The target was a YokE-like PH domain-containing protein from an unclassified Butyrivibrio.

Target sequence: MAKVGPELMNEMLNPLLQNGETYEAAAYAELTPKFPIMMYFGALGALLGGAPRPCFIGLTQSKINYVIFGGLKNDKIMGTGSINLNEITKVKISDKLFVKRAAIKVEKKKTVFSIRKKLKNIPDQERSLQIIIDRLSALSESLKKTA

Starting minibinder sequence: NNAEELLMMLYGIDFAKQQADLFKEAVEEAPEDDPEAKEFYIRAYDAFDGMYDDLVDDLEDFLA

Computed backbone of the complex, before any changes:
């Protein structure tokens, strides 16, 4: 938490860029855990398993890249992923108390990011959130017209 | 099998809501001079609230 900042975010996200790409925004988020795992472990299992999965997300012209990180020092990459914006079939954005939550579907696969509204160690977090949410909201409106 | 899947979703929705409410109260009661405890409660609240939302979405898909 204290180590999570712009330098680490850039170090983890930049290798995912393809030639000519840049990040228009980058932010701290958490991946929403899938409930079947929760039911197997119950409330105790959720607390012990570290149910929230911290990640960095980066918006490019055509993709959302993300890096799941962890370890005692928050410096170990646990997984990466990429979502092509043109393959998204549904977007749902919810305004919550501490986050804005984006549920993104590519056909039947759903990825849910809870993007923190503010973080002390990432001064640009609020601006990055707004950029990402504006982009996803525009996509969501476009998808509704083709439904 | 459909009845079992439905019951599991409904049970999970109720459970996630109860936990989210618990941690929401913890955030509201957290003292401002212990920011690490408050941060923990925020993360716990967001996790269970997210599980609730995800399960509600799954239920809507199941019923469609």

All structures and outcomes here were computed, and statements about binding reflect the predicted quality of the interface, with no experimental support.

## Variant 1: Y45F/D58L

Y45F/D58L greatly weakened predicted binding relative to the starting design. Both positions lay in the binder's second helix, where Tyr45 had packed against target Leu97 and Phe98, and Asp58 had formed a salt bridge with target Lys110. The edits removed a hydroxyl group and a negative charge. The variant could not be placed reliably on the target, and neither edit could be singled out as the cause.

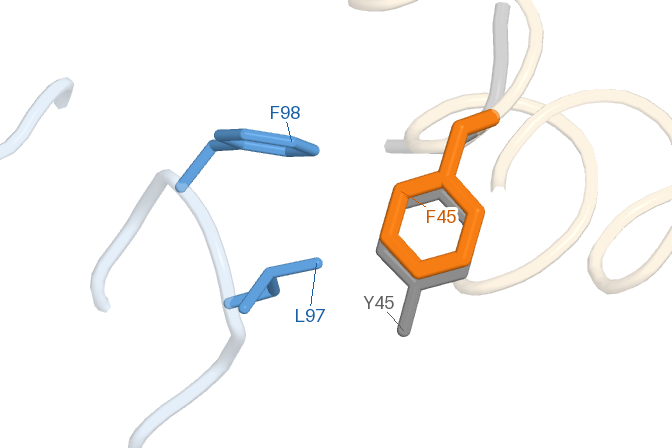
Y45F beside target Leu97 and Phe98, with the old side chain in gray, the new one in orange and target residues in blue. Throughout, dashed lines are the polar contacts of just the one model drawn; the discussion ignores those that don't recur across predictions.

## Variant 2: F40Y/D46Q

F40Y/D46Q was disfavored by the calculation. In the second helix, binder Phe40 had rested on target Leu47, while binder Asp46 had packed on target Val99 and made a backbone hydrogen bond to Arg101. An added hydroxyl or a longer polar side chain may have suited these nonpolar contacts poorly, but no dependable binding geometry emerged to distinguish the possibilities.

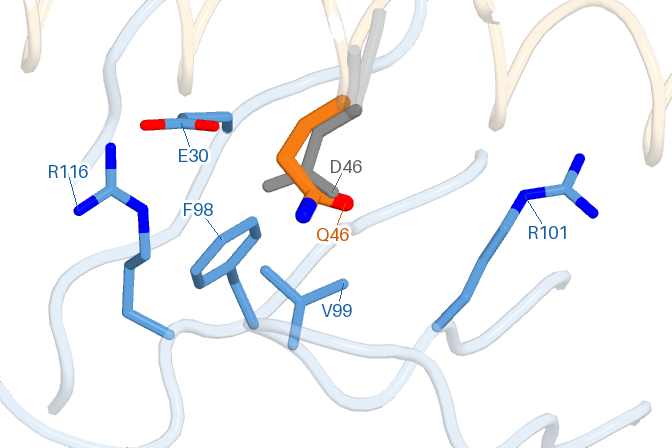
D46Q with target Glu30, Phe98, Val99, Arg101 and Arg116.

## Variant 3: D46F

With D46F alone, predicted binding was much weaker. The edit replaced the small carboxylate side chain next to target Val99 and Arg101 with an aromatic ring, and the modelled complex became uncertain. The ring may have been too bulky for a site where the binder's backbone came within hydrogen-bonding distance of the target.

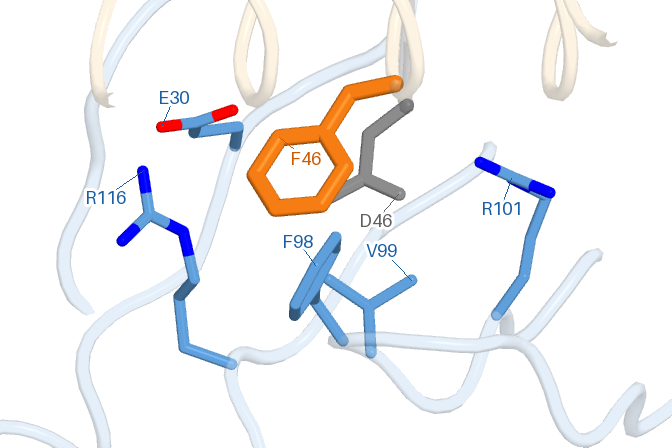
D46F with target Glu30, Phe98, Val99, Arg101 and Arg116.

## Variant 4: G50L/L55F

G50L/L55F was predicted to be strongly deleterious. Binder Gly50 had only grazed target Thr32 and Arg101, and binder Leu55, farther along the second helix, had packed on target Phe35. Both edits added bulk, and the variant had no well-defined placement. A leucine may have overfilled the space beside the glycine, although the effect of the larger residue at position 55 could not be separated.

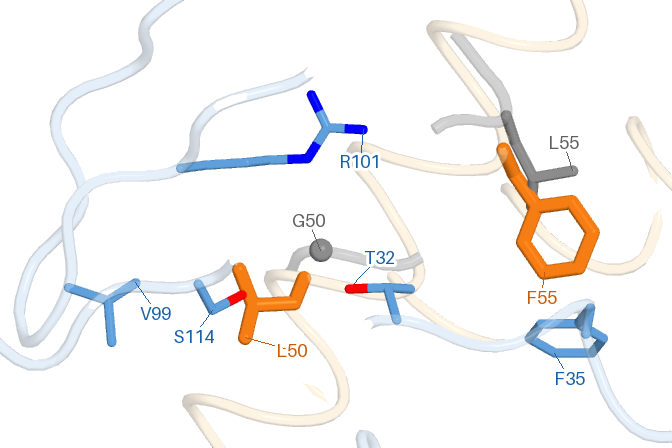
G50L/L55F with target Thr32, Phe35, Val99, Arg101 and Ser114.

## Variant 5: I42Y/D53E

The I42Y/D53E variant was predicted to bind more weakly than the starting design. Binder Ile42 had lain against target Phe98, and binder Asp53 had formed salt bridges with target Lys96 and Arg101. The edits preserved the charge but enlarged both side chains. Either could have disturbed a close fit, though the modelled arrangement was too uncertain to show this.

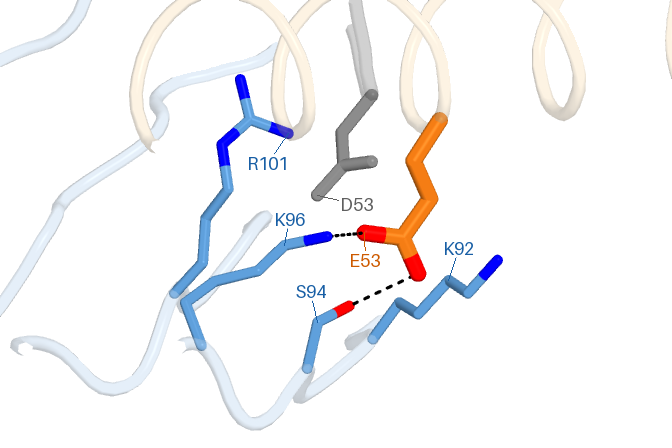
D53E with target Lys92, Ser94, Lys96 and Arg101.

## Variant 6: Y11F/I42L

Y11F/I42L was expected to hurt binding. Tyr11, in the binder's first helix, had packed on target Met39, and binder Ile42 on target Phe98. Removing a hydroxyl and moving a methyl branch were both conservative changes, yet the complex was no longer modelled with confidence. The original contacts offered no clear explanation.

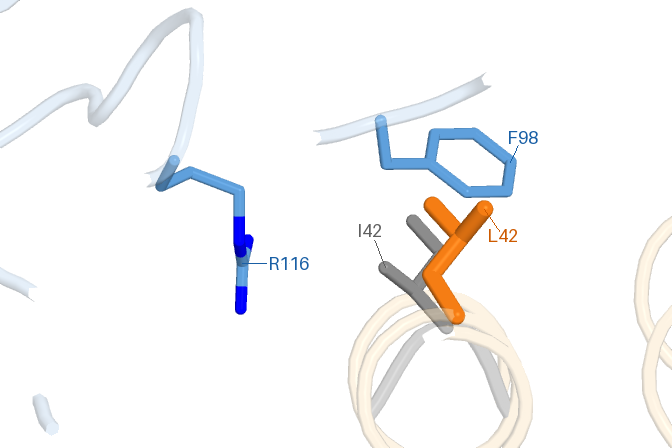
I42L near target Phe98 and Arg116, with the variant superimposed on the earlier design's pose.

## Variant 7: D57E

Predicted binding was weaker with D57E. Asp57, near the end of the binder's second helix, had paired with Lys92 and Lys110 on the target's strands. Glutamate kept the negative charge but extended it by a methylene group, and no reliable complex was obtained. This suggested that the placement of the carboxylate mattered as well as its charge.

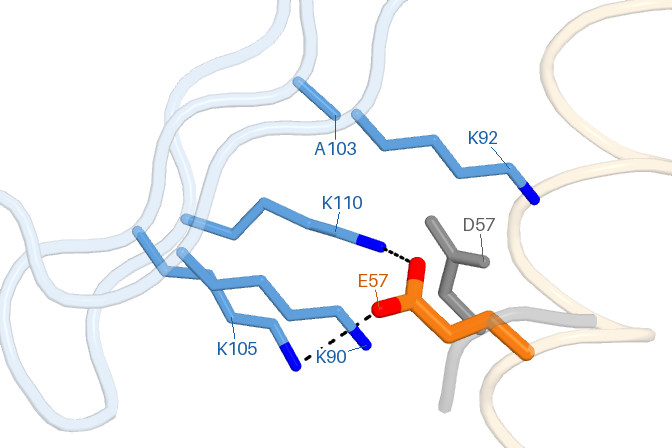
D57E among target Lys90, Lys92, Ala103, Lys105 and Lys110.

## Variant 8: D46E/F48M

The calculation strongly disfavored D46E/F48M. Binder Asp46 had contacted target Val99 and Arg101, and binder Phe48 had packed on target Met38. The variant lengthened the acid and exchanged a rigid ring for a flexible chain, leaving its position on the target unresolved. Retaining the charge at position 46 was not enough to preserve the predicted interface, although either edit could have been responsible.

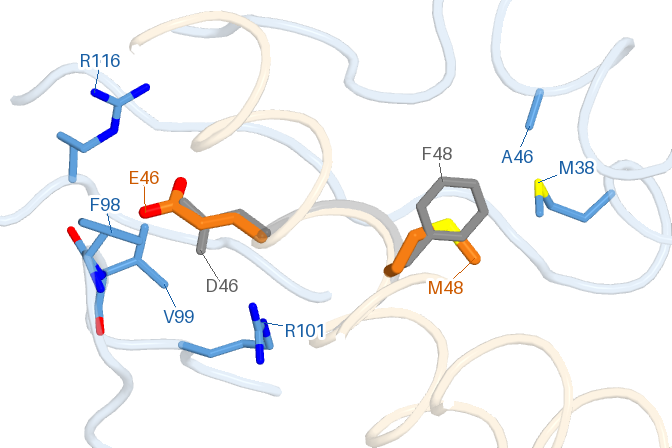
D46E/F48M with target Met38, Ala46, Phe98, Val99, Arg101 and Arg116, with the variant superimposed on the earlier design's pose.

## Variant 9: D53Q

D53Q was predicted to be deleterious. The edit replaced the binder carboxylate that had paired with target Lys96 and Arg101 by a longer, neutral amide, and no trustworthy binding mode was found. Glutamine could form hydrogen bonds but not salt bridges. Together with the variant containing D53E, this suggested a preference for a short acidic side chain here.

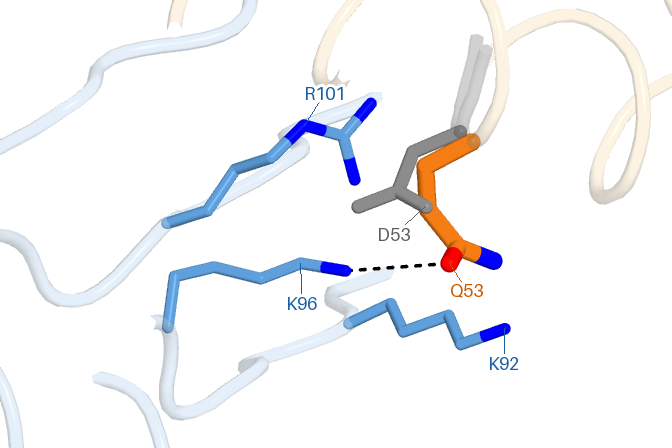
D53Q with target Lys92, Lys96 and Arg101.

## Variant 10: D54E

D54E strengthened predicted binding and replaced the starting sequence as the best design so far. Like the aspartate before it, binder Glu54 formed a salt bridge with target Lys110. Elsewhere, binder Gln19 gained contact with target Ala43, and binder Phe48 traded target Met38 for Leu47. Binder Tyr11 and Val27 lost their packing on target Met39 and Phe98, respectively.

The longer acid may have let the binder settle differently while keeping its ion pair. The same substitution had been disfavored at position 57, so the preferred length appeared to depend on the site.

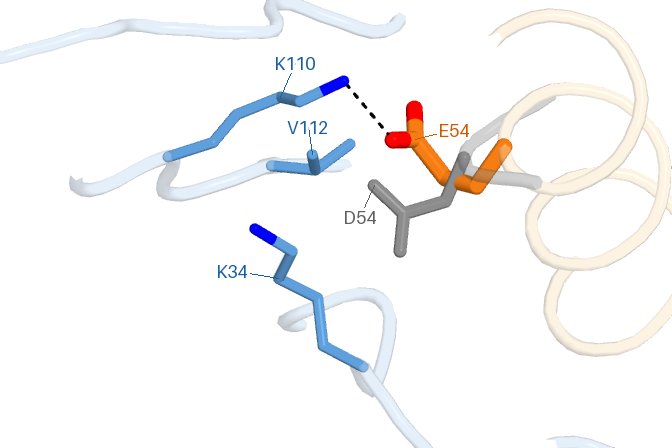
D54E with target Lys34, Lys110 and Val112.

## Variant 11: R43F/F48A

R43F/F48A was predicted to bind far more weakly than the D54E design. In that design, binder Arg43 had packed against target Glu30, and binder Phe48 against target Ala43 and Leu47. The edits removed a positive charge beside an acidic residue and stripped a ring from a nonpolar contact. Either loss could have explained the result, and no credible placement was obtained.

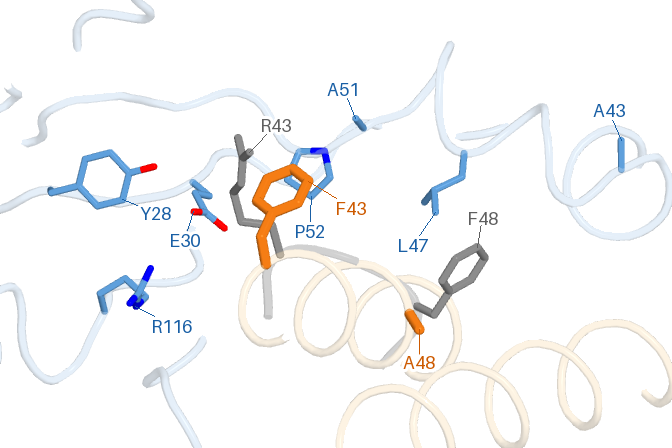
R43F/F48A with target Tyr28, Glu30, Ala43, Leu47, Pro52 and Arg116.

## Variant 12: A44G/F48D

The calculation disfavored A44G/F48D. Binder Ala44 had made marginal contact with target Leu47, and Gly44 made no persistent contact. Binder Asp48 only brushed target Tyr40 and Gly50, whereas Phe48 had packed on target Ala43 and Leu47. Binder Arg43, Ala47 and Met51 gained packing on target Pro52, Gly50 and Tyr40, respectively, while binder Gln19 left target Ala43.

A carboxylate was probably a poor match for this nonpolar surface, and glycine may also have destabilized the binder's helix.

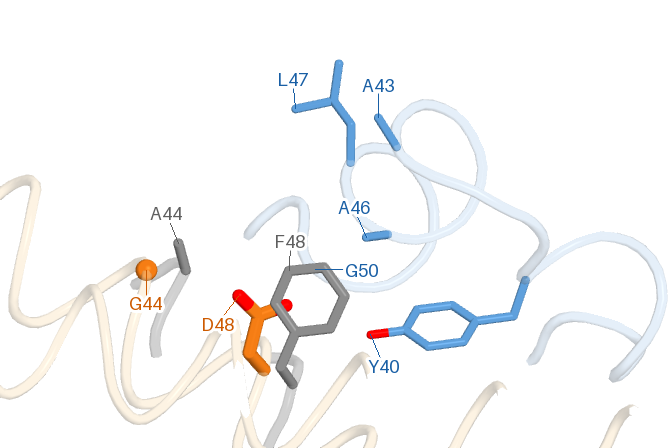
A44G/F48D with target Tyr40, Ala43, Ala46, Leu47 and Gly50.

## Variant 13: Y11N/D46Y

Y11N/D46Y was expected to hurt binding severely. Binder Tyr11 no longer had a lasting target contact in the best design so far, whereas binder Asp46 still engaged target Val99 and Arg101. The variant gave no dependable complex. Its resemblance to D46F suggested that an aromatic ring at position 46 was again the difficulty, although Y11N could have affected the binder's own fold.

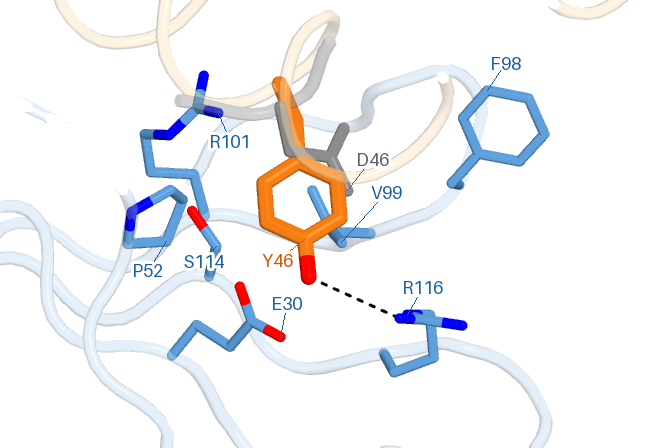
D46Y with target Glu30, Pro52, Phe98, Val99, Arg101, Ser114 and Arg116.

## Variant 14: Y45H/D46I

Y45H/D46I was favored by the calculation, and both edits were carried forward with D54E. Binder His45 kept the tyrosine's contact with target Phe98 but not that with Leu97. Binder Ile46 retained the packing on target Val99 and the backbone hydrogen bond to Arg101, and additionally packed on target Phe98 and Arg116. In the first helix, binder Lys24 reached target Leu97, and binder Val27 returned to target Phe98.

A compact, branched hydrophobic residue seemed to fill this site better than the polar or aromatic residues tried earlier. However, neither edit was tested alone, so the gain could be assigned only to the pair.

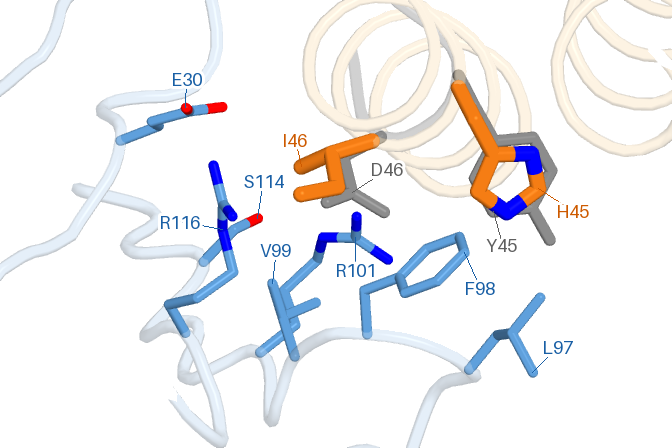
Y45H/D46I with target Glu30, Leu97, Phe98, Val99, Arg101 and Arg116.

## Variant 15: Q19F/K24G

Against the new best design so far, Q19F/K24G had weaker predicted binding. Gln19 and Lys24, both in the binder's first helix, had packed on target Ala43 and Leu97, respectively. Neither replacement maintained contact with the target. Glycine lacked the aliphatic chain with which lysine could lean on a leucine, and the added hydrophobicity of Phe19 found no partner. Either loss may have contributed.

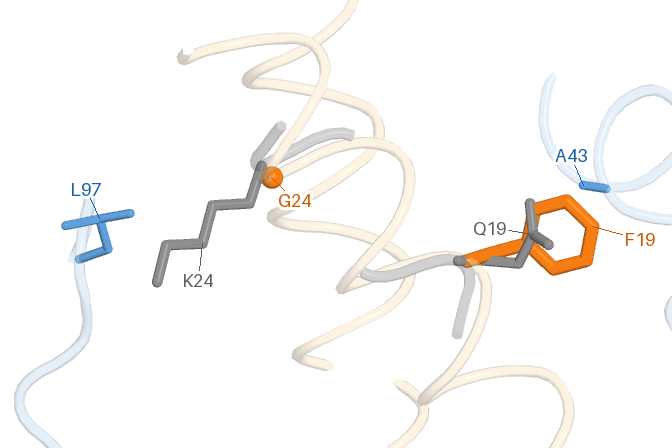
Q19F/K24G with target Ala43 and Leu97.

## Variant 16: E5K/A44K

The E5K/A44K variant was predicted to bind more tightly and became the best design so far. Position 5, in the binder's first helix, had no stable target contact before or after the edit. In the second helix, Ala44 had also lacked one, but Lys44 packed on target Gly50 and hydrogen-bonded to its backbone. The binder shifted, bringing its Met8 onto target Phe41 and its Met9 onto target Tyr40, while its Phe15 moved from target Ala43 to Ala46.

Lysine's long chain and terminal amine plausibly suited the accessible backbone at a glycine. An indirect contribution from the charge reversal at position 5 could not be excluded.

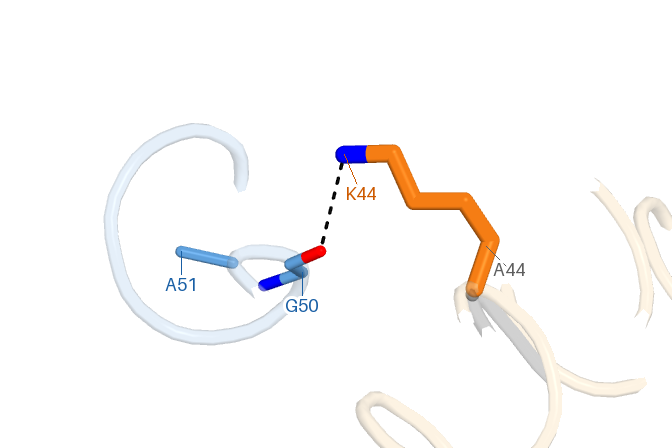
A44K beside target Gly50 and Ala51.

## Variant 17: A47G

A47G weakened predicted binding. Ala47, in the binder's second helix, had packed on target Gly50, whereas Gly47 made only glancing contact with target Pro33, Gly50 and Pro52. The hydrogen bond from binder Lys44 was lost, as was the packing of binder Met8 and Met9 on target Phe41 and Tyr40. Binder Phe15 and Gln19 gained contacts with target Met39 and Ala46, respectively, but binder Glu39 came close to the like-charged target Glu30. The alanine methyl group probably helped both to seat the helix and to keep it rigid.

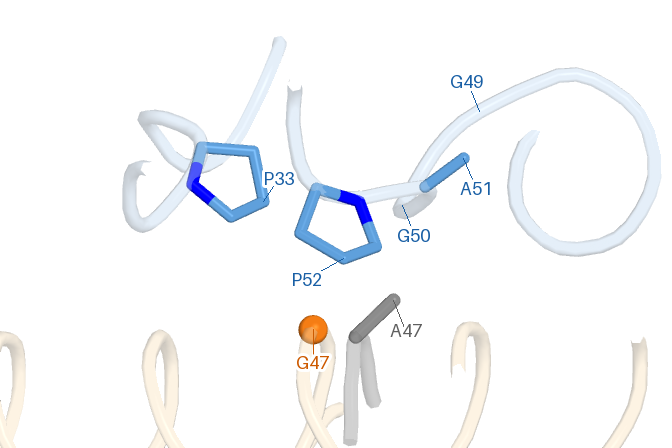
A47G with target Pro33, Gly49, Gly50, Ala51 and Pro52.

## Variant 18: M51V

M51V was predicted to be roughly neutral and was not carried forward. Binder Met51 had packed on target Phe35, Met39 and Gly49, while the shorter Val51 packed on target Ala46 and Gly49. Binder Phe15 gained target Ala43 and Leu47, and the packing of binder Lys44 moved from target Gly50 to Pro52. Binder Met9 and Phe48 lost contact with target Tyr40 and Ala46, respectively. The gains and losses apparently balanced, suggesting that this region accepted more than one nonpolar arrangement.

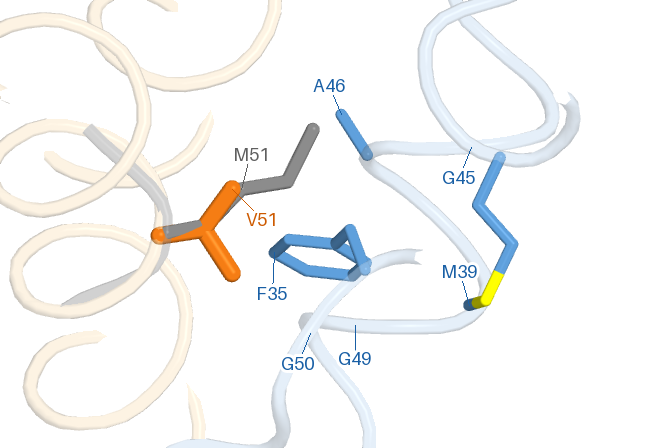
M51V with target Phe35, Met39, Gly45, Ala46, Gly49 and Gly50.

## Final design and the target's preferences

The best design overall was variant 16, carrying E5K/A44K/Y45H/D46I/D54E. Its interface was modelled with confidence, and its predicted binding was much stronger than that of the starting design.

Final sequence: NNAEKLLMMLYGIDFAKQQADLFKEAVEEAPEDDPEAKEFYIRKHIAFDGMYDELVDDLEDFLA

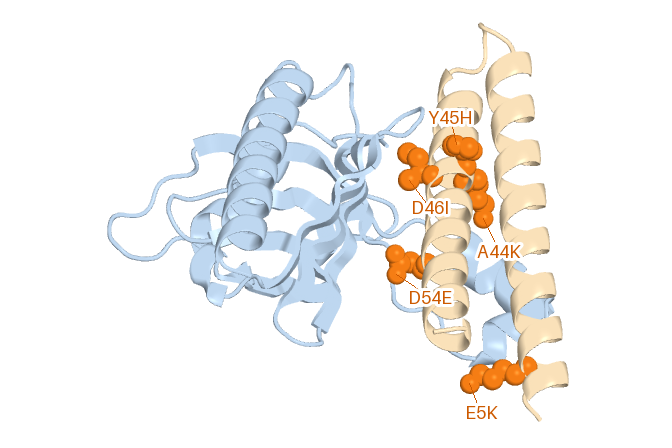
The final complex, with the target in pale blue, the binder in pale orange and the side chains that differ from the start as orange spheres.

The predictions favored a binder whose second helix carried most of the interface, with acidic residues facing the target's basic patch. Binder Asp49 and Asp53 paired with target Lys96 and Arg101, binder Glu54 and Asp57 with target Lys110, and binder Glu39 with target Arg116. Length mattered: glutamate was preferred at position 54, and aspartate at 57 and probably 53.

Around target Leu97, Phe98 and Val99, the calculation favored close packing by binder Lys24, Val27, Ile42, His45 and Ile46. A branched aliphatic residue at position 46, tested together with histidine at 45, was the preferred solution.

On the target's glycine-rich helical surface, the predictions favored alanine at binder position 47 and, in combination with E5K, a lysine at 44 reaching the backbone of target Gly50. Every variant that replaced binder Phe48 was disfavored, though each carried a second edit, while position 51 accepted methionine or valine. From the first helix, binder Met8, Met9, Tyr11 and Phe15 covered the stretch from target Tyr40 to Ala46.

The predictions argued most clearly against an aromatic ring at binder position 46, glutamine at 53, glutamate at 57 and glycine at 47. Paired edits also cautioned against added bulk at binder positions 50 and 55, a small or charged residue at 48, and the loss of Arg43 or Lys24.